A tryptophan in a surface loop is the most distinctive residue of this site, a large aromatic side chain in a stretch that also carries acidic and other aromatic residues. It belongs to the target, a DUF6678 family protein from Massilia, possibly represented here by just one domain. The binder was an 89-residue minibinder. Every structure and effect on binding described here was a model's prediction, presumably a reasonable guess, and none was measured.

Target sequence: MDELPSAGAGHNDVIRKKIDLAVSARNLARASNNTRWDALINYFRNQKEWRPSYRTKLVTGDISGWDVEWFYHLPFPFAIVEWFDIGLQQNVRPKGRLLPPTSINHTDEISRVIKEIGFEFEVRGDVLRIWGYLPKSYEDFPPA

Starting binder: QEMSFFEYLIYQIFYGDDDDFDDLSDRKYFNKEETILKTAFLIRKYMKELKKALKDGKGDPEEIKYIRKIIKYLIISLIFKYEIYKKNQ

Co-folded model of the target and the binder:
């Protein structure tokens, strides 16, 4: 298995220029670093049975769909990430056919981990949003 | 009998329509079957990106190498997820 990418993977002068233009045009301030992003990535890569869904907004404006792949398909380099959303619930298949679908709420565990890493974040509804840049954008964030 | 789930995954990887995936890209949560299907959709996405990169005849070798790594890893992930799913049936 080839070496897995770290948060800084793929960073180059072209991407730095794109970030600098967006930062200048929108007056953004960096709120995270690669050490924090790597701690996040490694935590969820090490989970055995379940990993949360996520979506990402880049400082360049693109917003991803929700994804579940935590190895190669993350938004590298993470220096371009404006905000990163984590879906806090896990859908569980019931054993009996007559039983209703259930879900597991991971808010407490995930919030503790995100806080321990030291991210700027908030929880609204079933979404935890991590900000890579300030001021905080509340675009597409569930209502409080 | 109709197409099995495994046959459906293979069909989606090689012959699936991009329109079928739009609804899944908006979903926040996936059950185990949907997670497996999303992995298949990602394989198809990157197979299309690989085909595009190769079609120019002068595609960047490092880009091609990176896309191939992604596809390889997604295939391994798909097989692993499917084996767990099959054992739990």
């Amino acid at each position: 298995m080839d070496e897995l990418p770290s948060a800084g993977a793929g960073h180059n002068d072209v991407i730095r220029k794109k970030i600098d233009l967006a930062v200048s045009a929108r007056n953004l301030a960096r709120a995270s670093n690669n050490t924090r992003w790597d701690a996040l990535i490694n935590y969820f890569r090490n989970q055995k049975e379940w990993r949360p869904s996520y979506r990402t907004k880049l400082v360049t404006g693109d917003i991803s769909g929700w994804d579940v792949e935590w190895f190669y398909h993350l938004p590298f380099p993470f220096a371009i990430v404006e905000w990163f959303d984590i879906g806090l619930q896990q859908n569980v298949r019931p054993k009996g056919r007559l039983l209703p679908p259930t879900s597991i709420n991971h808010t407490d565990e995930i919030s503790r981990v995100i806080k321990e890493i030291g991210f700027e974040f908030e929880v609204r509804g079933d979404v935890l949003r991590i900000w890579g840049y300030l001021p905080k954008s509340y675009e597409d964030f569930p209502p409080a | 009998q109709e197409m099995s789930f495994f046959e459906y995954l293979i069909y989606q990887i090689f012959y699936g329509d991009d329109d079928d995936f739009d609804d899944l890209s908006d979903r926040k949560y996936f059950n185990k079957e949907e997670t497996i299907l999303k992995t298949a959709f990602l394989i198809r996405k990157y197979m299309k990106e690989l085909k595009k990169a190769l079609k120019d005849g002068k595609g960047d070798p490092e880009e091609i190498k990176y896309i191939r790594k992604i596809i390889k890893y997604l295939i391994i992930s798909l097989i692993f997820k499917y084996e767990i799913y099959k054992k739990n049936q």

At the start, binder S25 shared a backbone hydrogen bond with that tryptophan, target W66. The binder loop holding K28, Y29 and F30 lay against W66, V68 and the region around D126, while the binder's third and fourth helices met target residues from W66 to H73. Each step changed the parent sequence, meaning the best design up to that point.

## Step 1: K28P and Y29G

Binder K28 formed a salt bridge with target D126, hydrogen-bonded to S53 through its backbone, and lay against W66 and V127. Binder Y29 rested on target G87, Q89 and D126, with hydrogen bonds to D126 and the backbone of L88 and Q89.

The pair of swaps was predicted to be deleterious and was dropped. The binder could no longer be placed reliably. Proline lacks lysine's charge and backbone NH, and glycine has no side chain, so much of the loop's grip was probably lost, though the blame could not be divided.

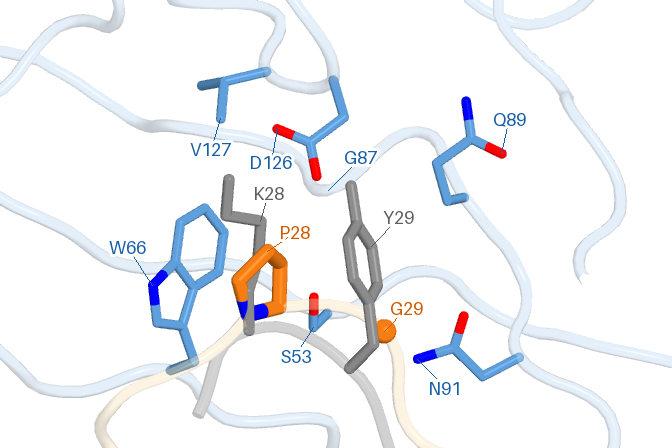
K28P and Y29G near target S53, W66, G87, Q89 and D126, with old side chains in gray, new ones in orange and target residues in blue. Dashes in these pictures mark polar contacts in a single prediction; the text goes by what most predictions agree on, which may be fewer bonds.

## Step 2: K45N and Q89N

Binder K45, in the third helix, grazed target H73, and the binder's terminal Q89 grazed target R93. With both swapped, the design scored level with the parent sequence, which was retained. Neither asparagine kept a lasting contact, suggesting that those light touches had contributed little.

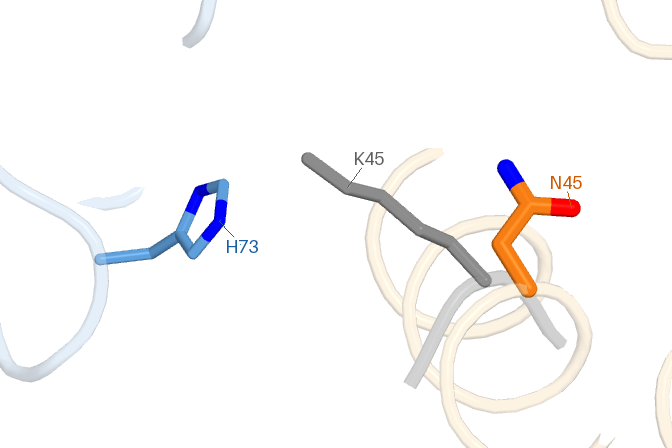
K45N beside target H73.

## Step 3: Y85S

Binder Y85, late in the fourth helix, had no persistent contact with the target. Replacing it with serine was predicted to be neutral, and the swap was not kept. Serine made no contact either, so the ring was probably dispensable for this interface.

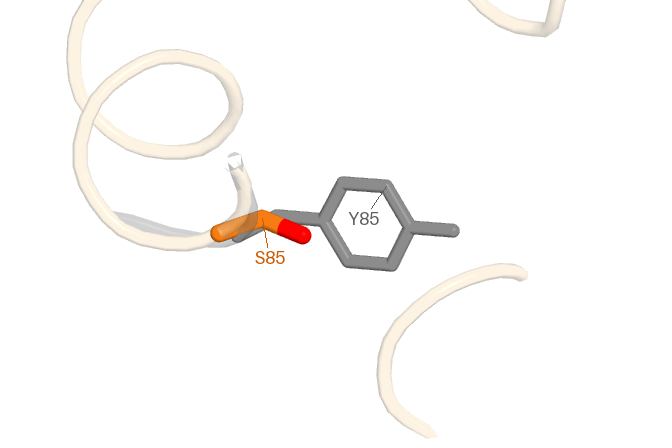
Y85S, with the old binder overlaid on the new pose and no target residue close enough to draw.

## Step 4: Q89D

This swap put a negative side chain in place of binder Q89, which brushed target R93. It was expected neither to help nor to hurt, and the parent sequence stood. Aspartate can pair with arginine, but no stable contact formed, perhaps because a chain end is too mobile.

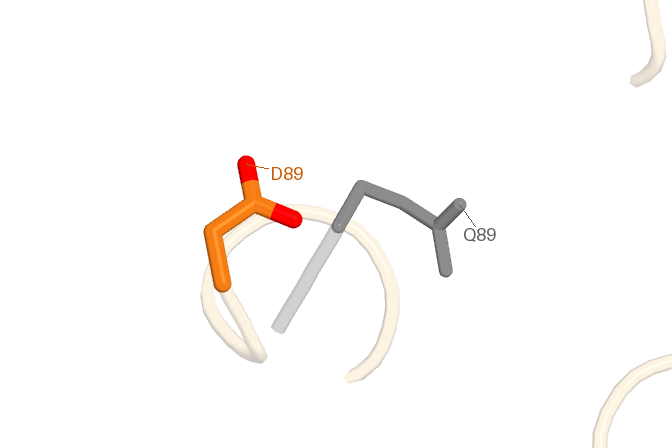
Q89D, with the old binder overlaid on the new pose and the target out of view.

## Step 5: K69R

Binder K69, in the fourth helix, lay against target D2. The arginine variant ranked alongside the parent sequence and was set aside. The pose shifted and R69 held no regular contact, which suggested that the contact with D2 was not essential.

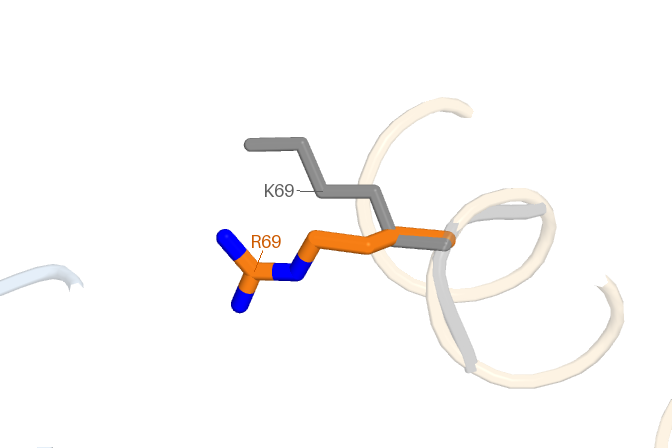
K69R, with the old binder superposed on the new pose and no target residue in range.

## Step 6: K69R and I70L

Here the swap of binder K69, next to target D2, came with one at binder I70, which had no consistent target partner. Together they were predicted to be neutral, and neither was kept. This time R69 touched D2, and L70 reached target Y72. A new contact evidently did not guarantee a higher rank.

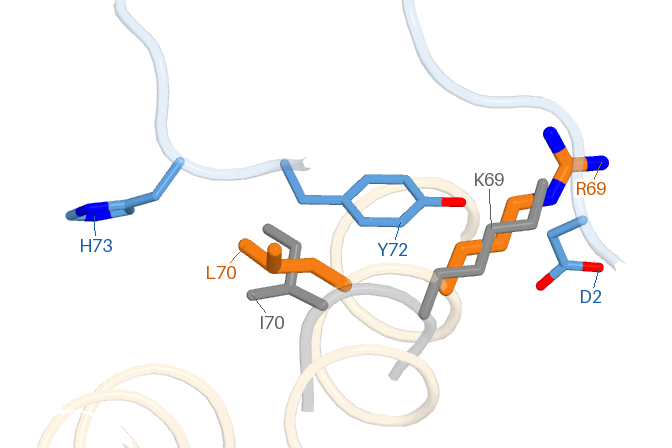
K69R and I70L with target D2, Y72 and H73.

## Step 7: Q89T

Threonine replaced binder Q89, the glutamine that skimmed target R93. The ranking hardly moved, so the parent sequence stayed. T89 found no lasting partner. With asparagine, aspartate and threonine all tolerated, this terminal position seemed to matter little.

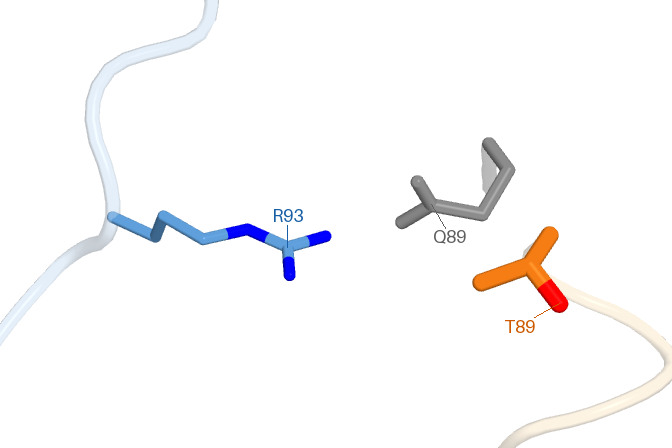
Q89T near target R93.

## Step 8: I70V

Binder I70, without a regular target contact, was shortened to valine. The swap was predicted to be beneficial and entered the parent sequence.

V70 sat against target Y72, and binder K45 settled against target H73. Valine keeps isoleucine's branching near the backbone but is a carbon smaller, which may have let the helices seat more closely. Leucine had also reached Y72 without a gain, albeit alongside K69R, so fit probably mattered more than contact alone.

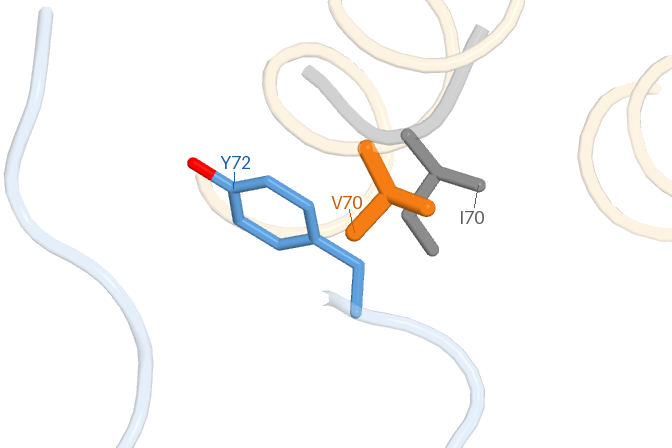
I70V beside target Y72.

## Step 9: Y73H

Binder Y73, in the fourth helix, leaned on target F71 and Y72. With histidine there, the design scored above the parent sequence and replaced it.

Binder H73 kept both aromatic neighbors and added a hydrogen bond to target E69. Histidine offers a flat ring that also carries a hydrogen-bond donor, and this likely suited a spot where aromatic side chains adjoin a carboxylate.

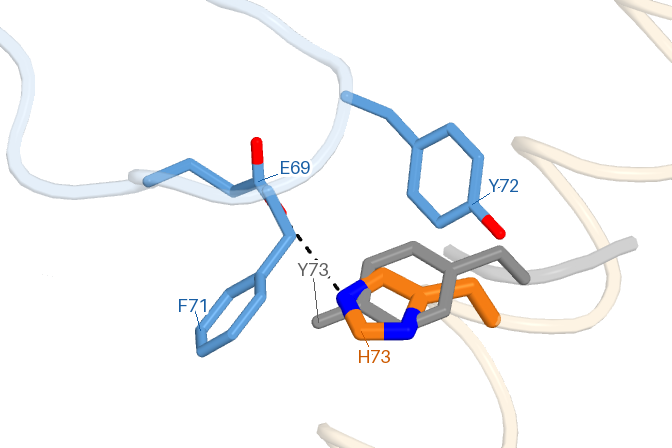
Y73H among target E69, F71 and Y72.

## Step 10: F30Y

Binder F30, in the loop, nestled against target W66 and V68. Adding a hydroxyl to make tyrosine was predicted to destabilize the complex severely, and the swap was discarded.

Y30 kept V68 but lost W66. Binder K28 came away from target D126 and V127, Y29 lost its hydrogen bond to the backbone of target L88, and binder K81 ended up near the like-charged target R51. The hydroxyl probably could not be accommodated in this nonpolar spot and displaced the loop.

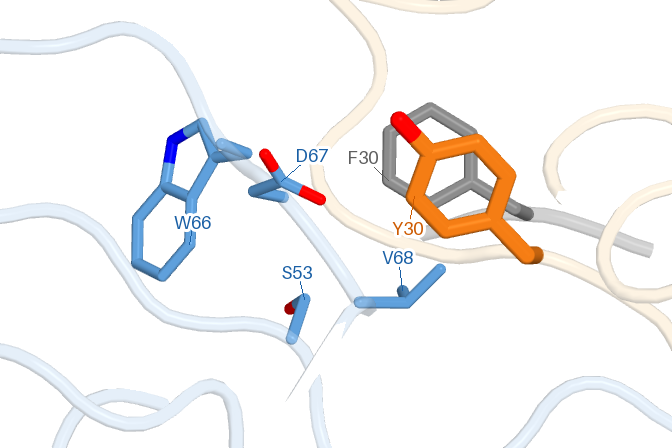
F30Y with target S53, W66, D67 and V68.

## Step 11: Y66L and L74K

Both swaps fell in the fourth helix. Binder Y66 lay against target Y72 and hydrogen-bonded to its backbone, while binder L74 touched target E69.

The variant ranked far lower and was not carried forward. No dependable placement emerged. Losing the aromatic ring, or putting a charge where leucine had been, could each have been responsible, and a nearby glutamate was no assurance that lysine would fit.

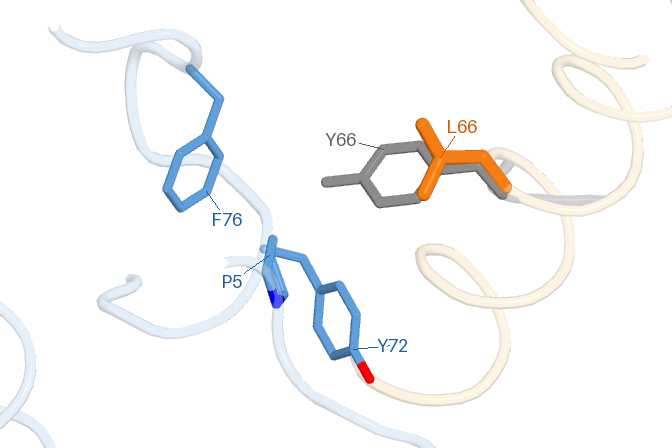
Y66L near target P5, Y72 and F76, with the variant laid onto the earlier pose.

## Step 12: R27S and L42M

Binder R27, in the loop, only brushed target W66, whereas binder L42, in the third helix, pressed against target E69 and H73. The pair was expected to hurt badly, and the parent sequence remained.

The binding arrangement became uncertain. Flexible methionine may have filled leucine's place poorly, or serine may have unsettled the loop, but this step could not separate the two.

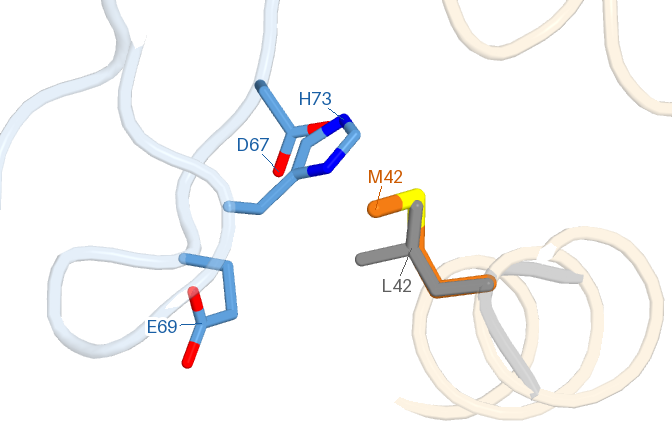
L42M near target D67, E69 and H73, with the variant laid onto the earlier pose.

## Step 13: R27F

Binder R27, with its glancing contact to target W66, was now changed alone. Phenylalanine scored far below the parent sequence and was rejected.

Again the binder had no reliable position. So faint a contact does not explain so large a loss. Arginine may have supported the loop's shape or complemented the acidic target surface, and either role would also fit the result with R27S.

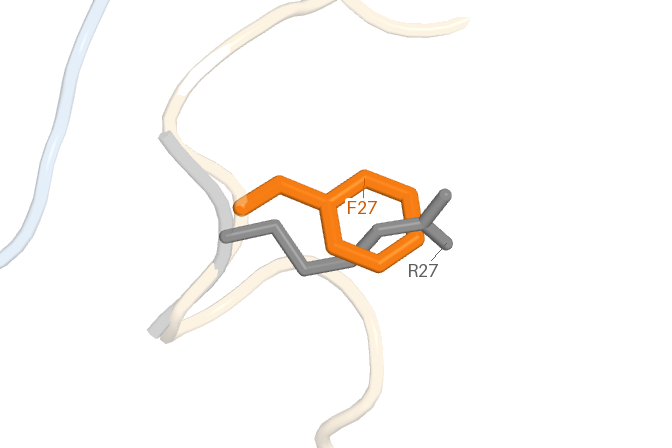
R27F, with no target residue close enough to draw.

## Step 14: Y66A

Alanine replaced binder Y66, which had both a side-chain contact and a hydrogen bond with target Y72. This was predicted to be strongly deleterious and was not adopted.

A66 lost touch with the target. Binder K38 also lost its salt bridge to target D67, L42 left E69, and K45 left target H73. New contacts, from binder T35 to target V68 and a salt bridge from binder K72 to target D2, did not compensate. The tyrosine probably held the helices in register, consistent with the earlier variant containing Y66L.

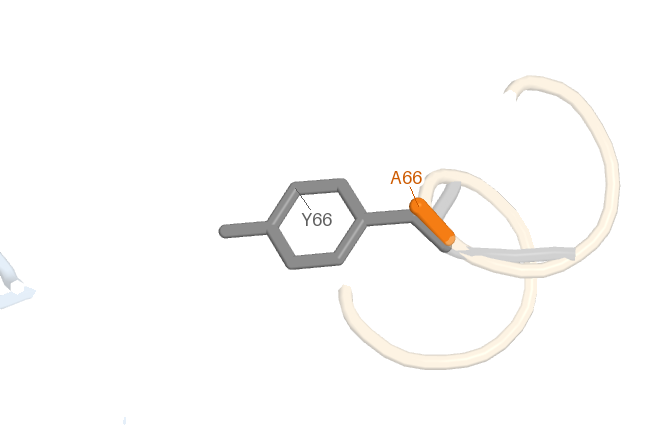
Y66A, with the old binder overlaid on the new pose and no target residue near enough to show.

## Step 15: T39Y

Binder T39, in the third helix, made no sustained contact with the target. A tyrosine there was predicted to stabilize the complex and joined the parent sequence.

Y39 reached target E69, probably covering surface that threonine was too short to meet. Binder Y66 lost its hydrogen bond to the backbone of target Y72, which hinted that its ring mattered more than that bond.

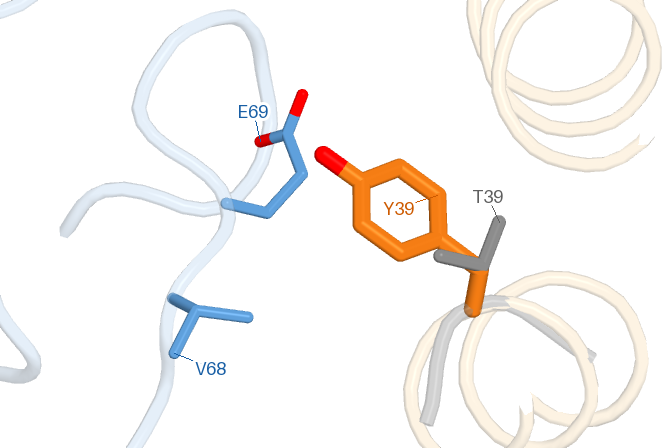
T39Y next to target V68 and E69.

## Step 16: D26K and I67L

Binder D26, in the second helix, lightly touched target W66, and binder I67, in the fourth, had no regular target contact. The double swap ranked higher, and both changes were kept.

K26 still only grazed W66, and L67 stayed clear of the target, so contacts did not explain the gain. A positive charge may have suited the acidic site, or leucine may have steadied the helix, but neither swap was tested alone.

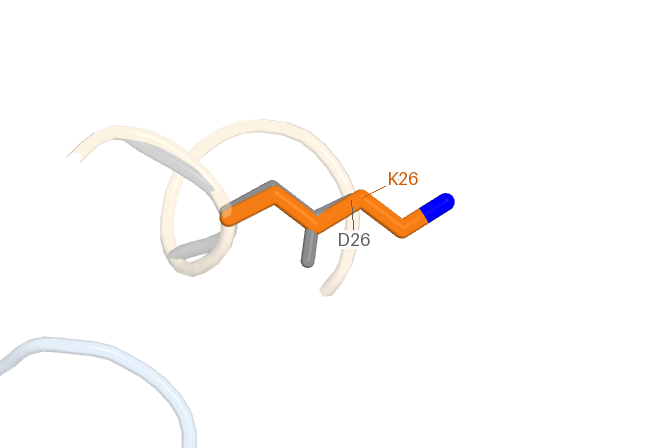
D26K, with no target residue within drawing range.

## Step 17: K28R

Binder K28 still made its salt bridge to target D126, its backbone hydrogen bond to S53 and its contacts with W66 and V127. Arginine was predicted to be neutral, so lysine stayed. R28 preserved all these interactions and also touched target G87, suggesting that either long, positive side chain could serve.

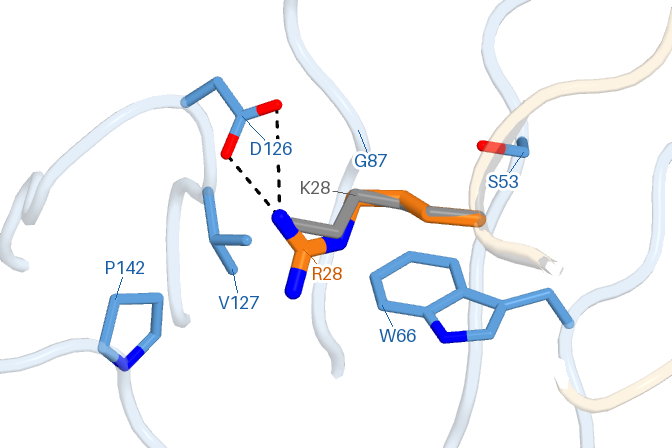
K28R with target S53, W66, G87, D126 and V127.

## The final design and what the target favored

The best design carried I70V, Y73H, T39Y, D26K and I67L. It ranked far above the starting binder, and its interface was predicted with confidence.

Final binder: QEMSFFEYLIYQIFYGDDDDFDDLSKRKYFNKEETILKYAFLIRKYMKELKKALKDGKGDPEEIKYLRKVIKHLIISLIFKYEIYKKNQ

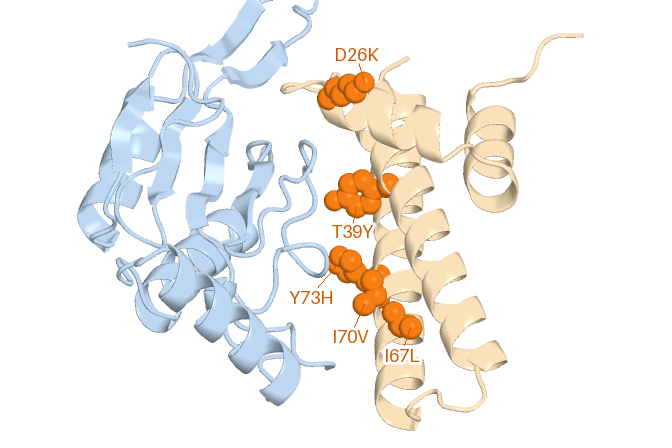
The final complex, with the target in pale blue, the binder in pale orange and side chains that differ from the start as orange spheres.

Around target W66 and D126, the predictions favored an intact binder loop: arginine at 27, a long positive side chain at 28 for D126, tyrosine at 29 against the target's G87 to Q89 stretch, and phenylalanine at 30 against W66 and V68. Binder S25 and K38 added hydrogen bonds to the W66 backbone, and K38 paired with target D67, though neither was varied.

Around target E69, Y72 and H73, they favored tyrosine at binder 66, compact valine at 70, a hydrogen-bonding histidine at 73 and a far-reaching tyrosine at 39. Binder L42, K45, Y46, K69 and L74 completed this surface, with 45 and 69 tolerating the swaps tried. K26 and L67 were favored only as a pair, and positions 85 and 89 offered nothing to gain in these steps.

The predictions argued against adding a hydroxyl at binder 30, removing the ring at 66, replacing R27 with phenylalanine, or stripping K28 and Y29 together. L42M and L74K also warranted caution, although each was seen only alongside another damaging or suspect swap.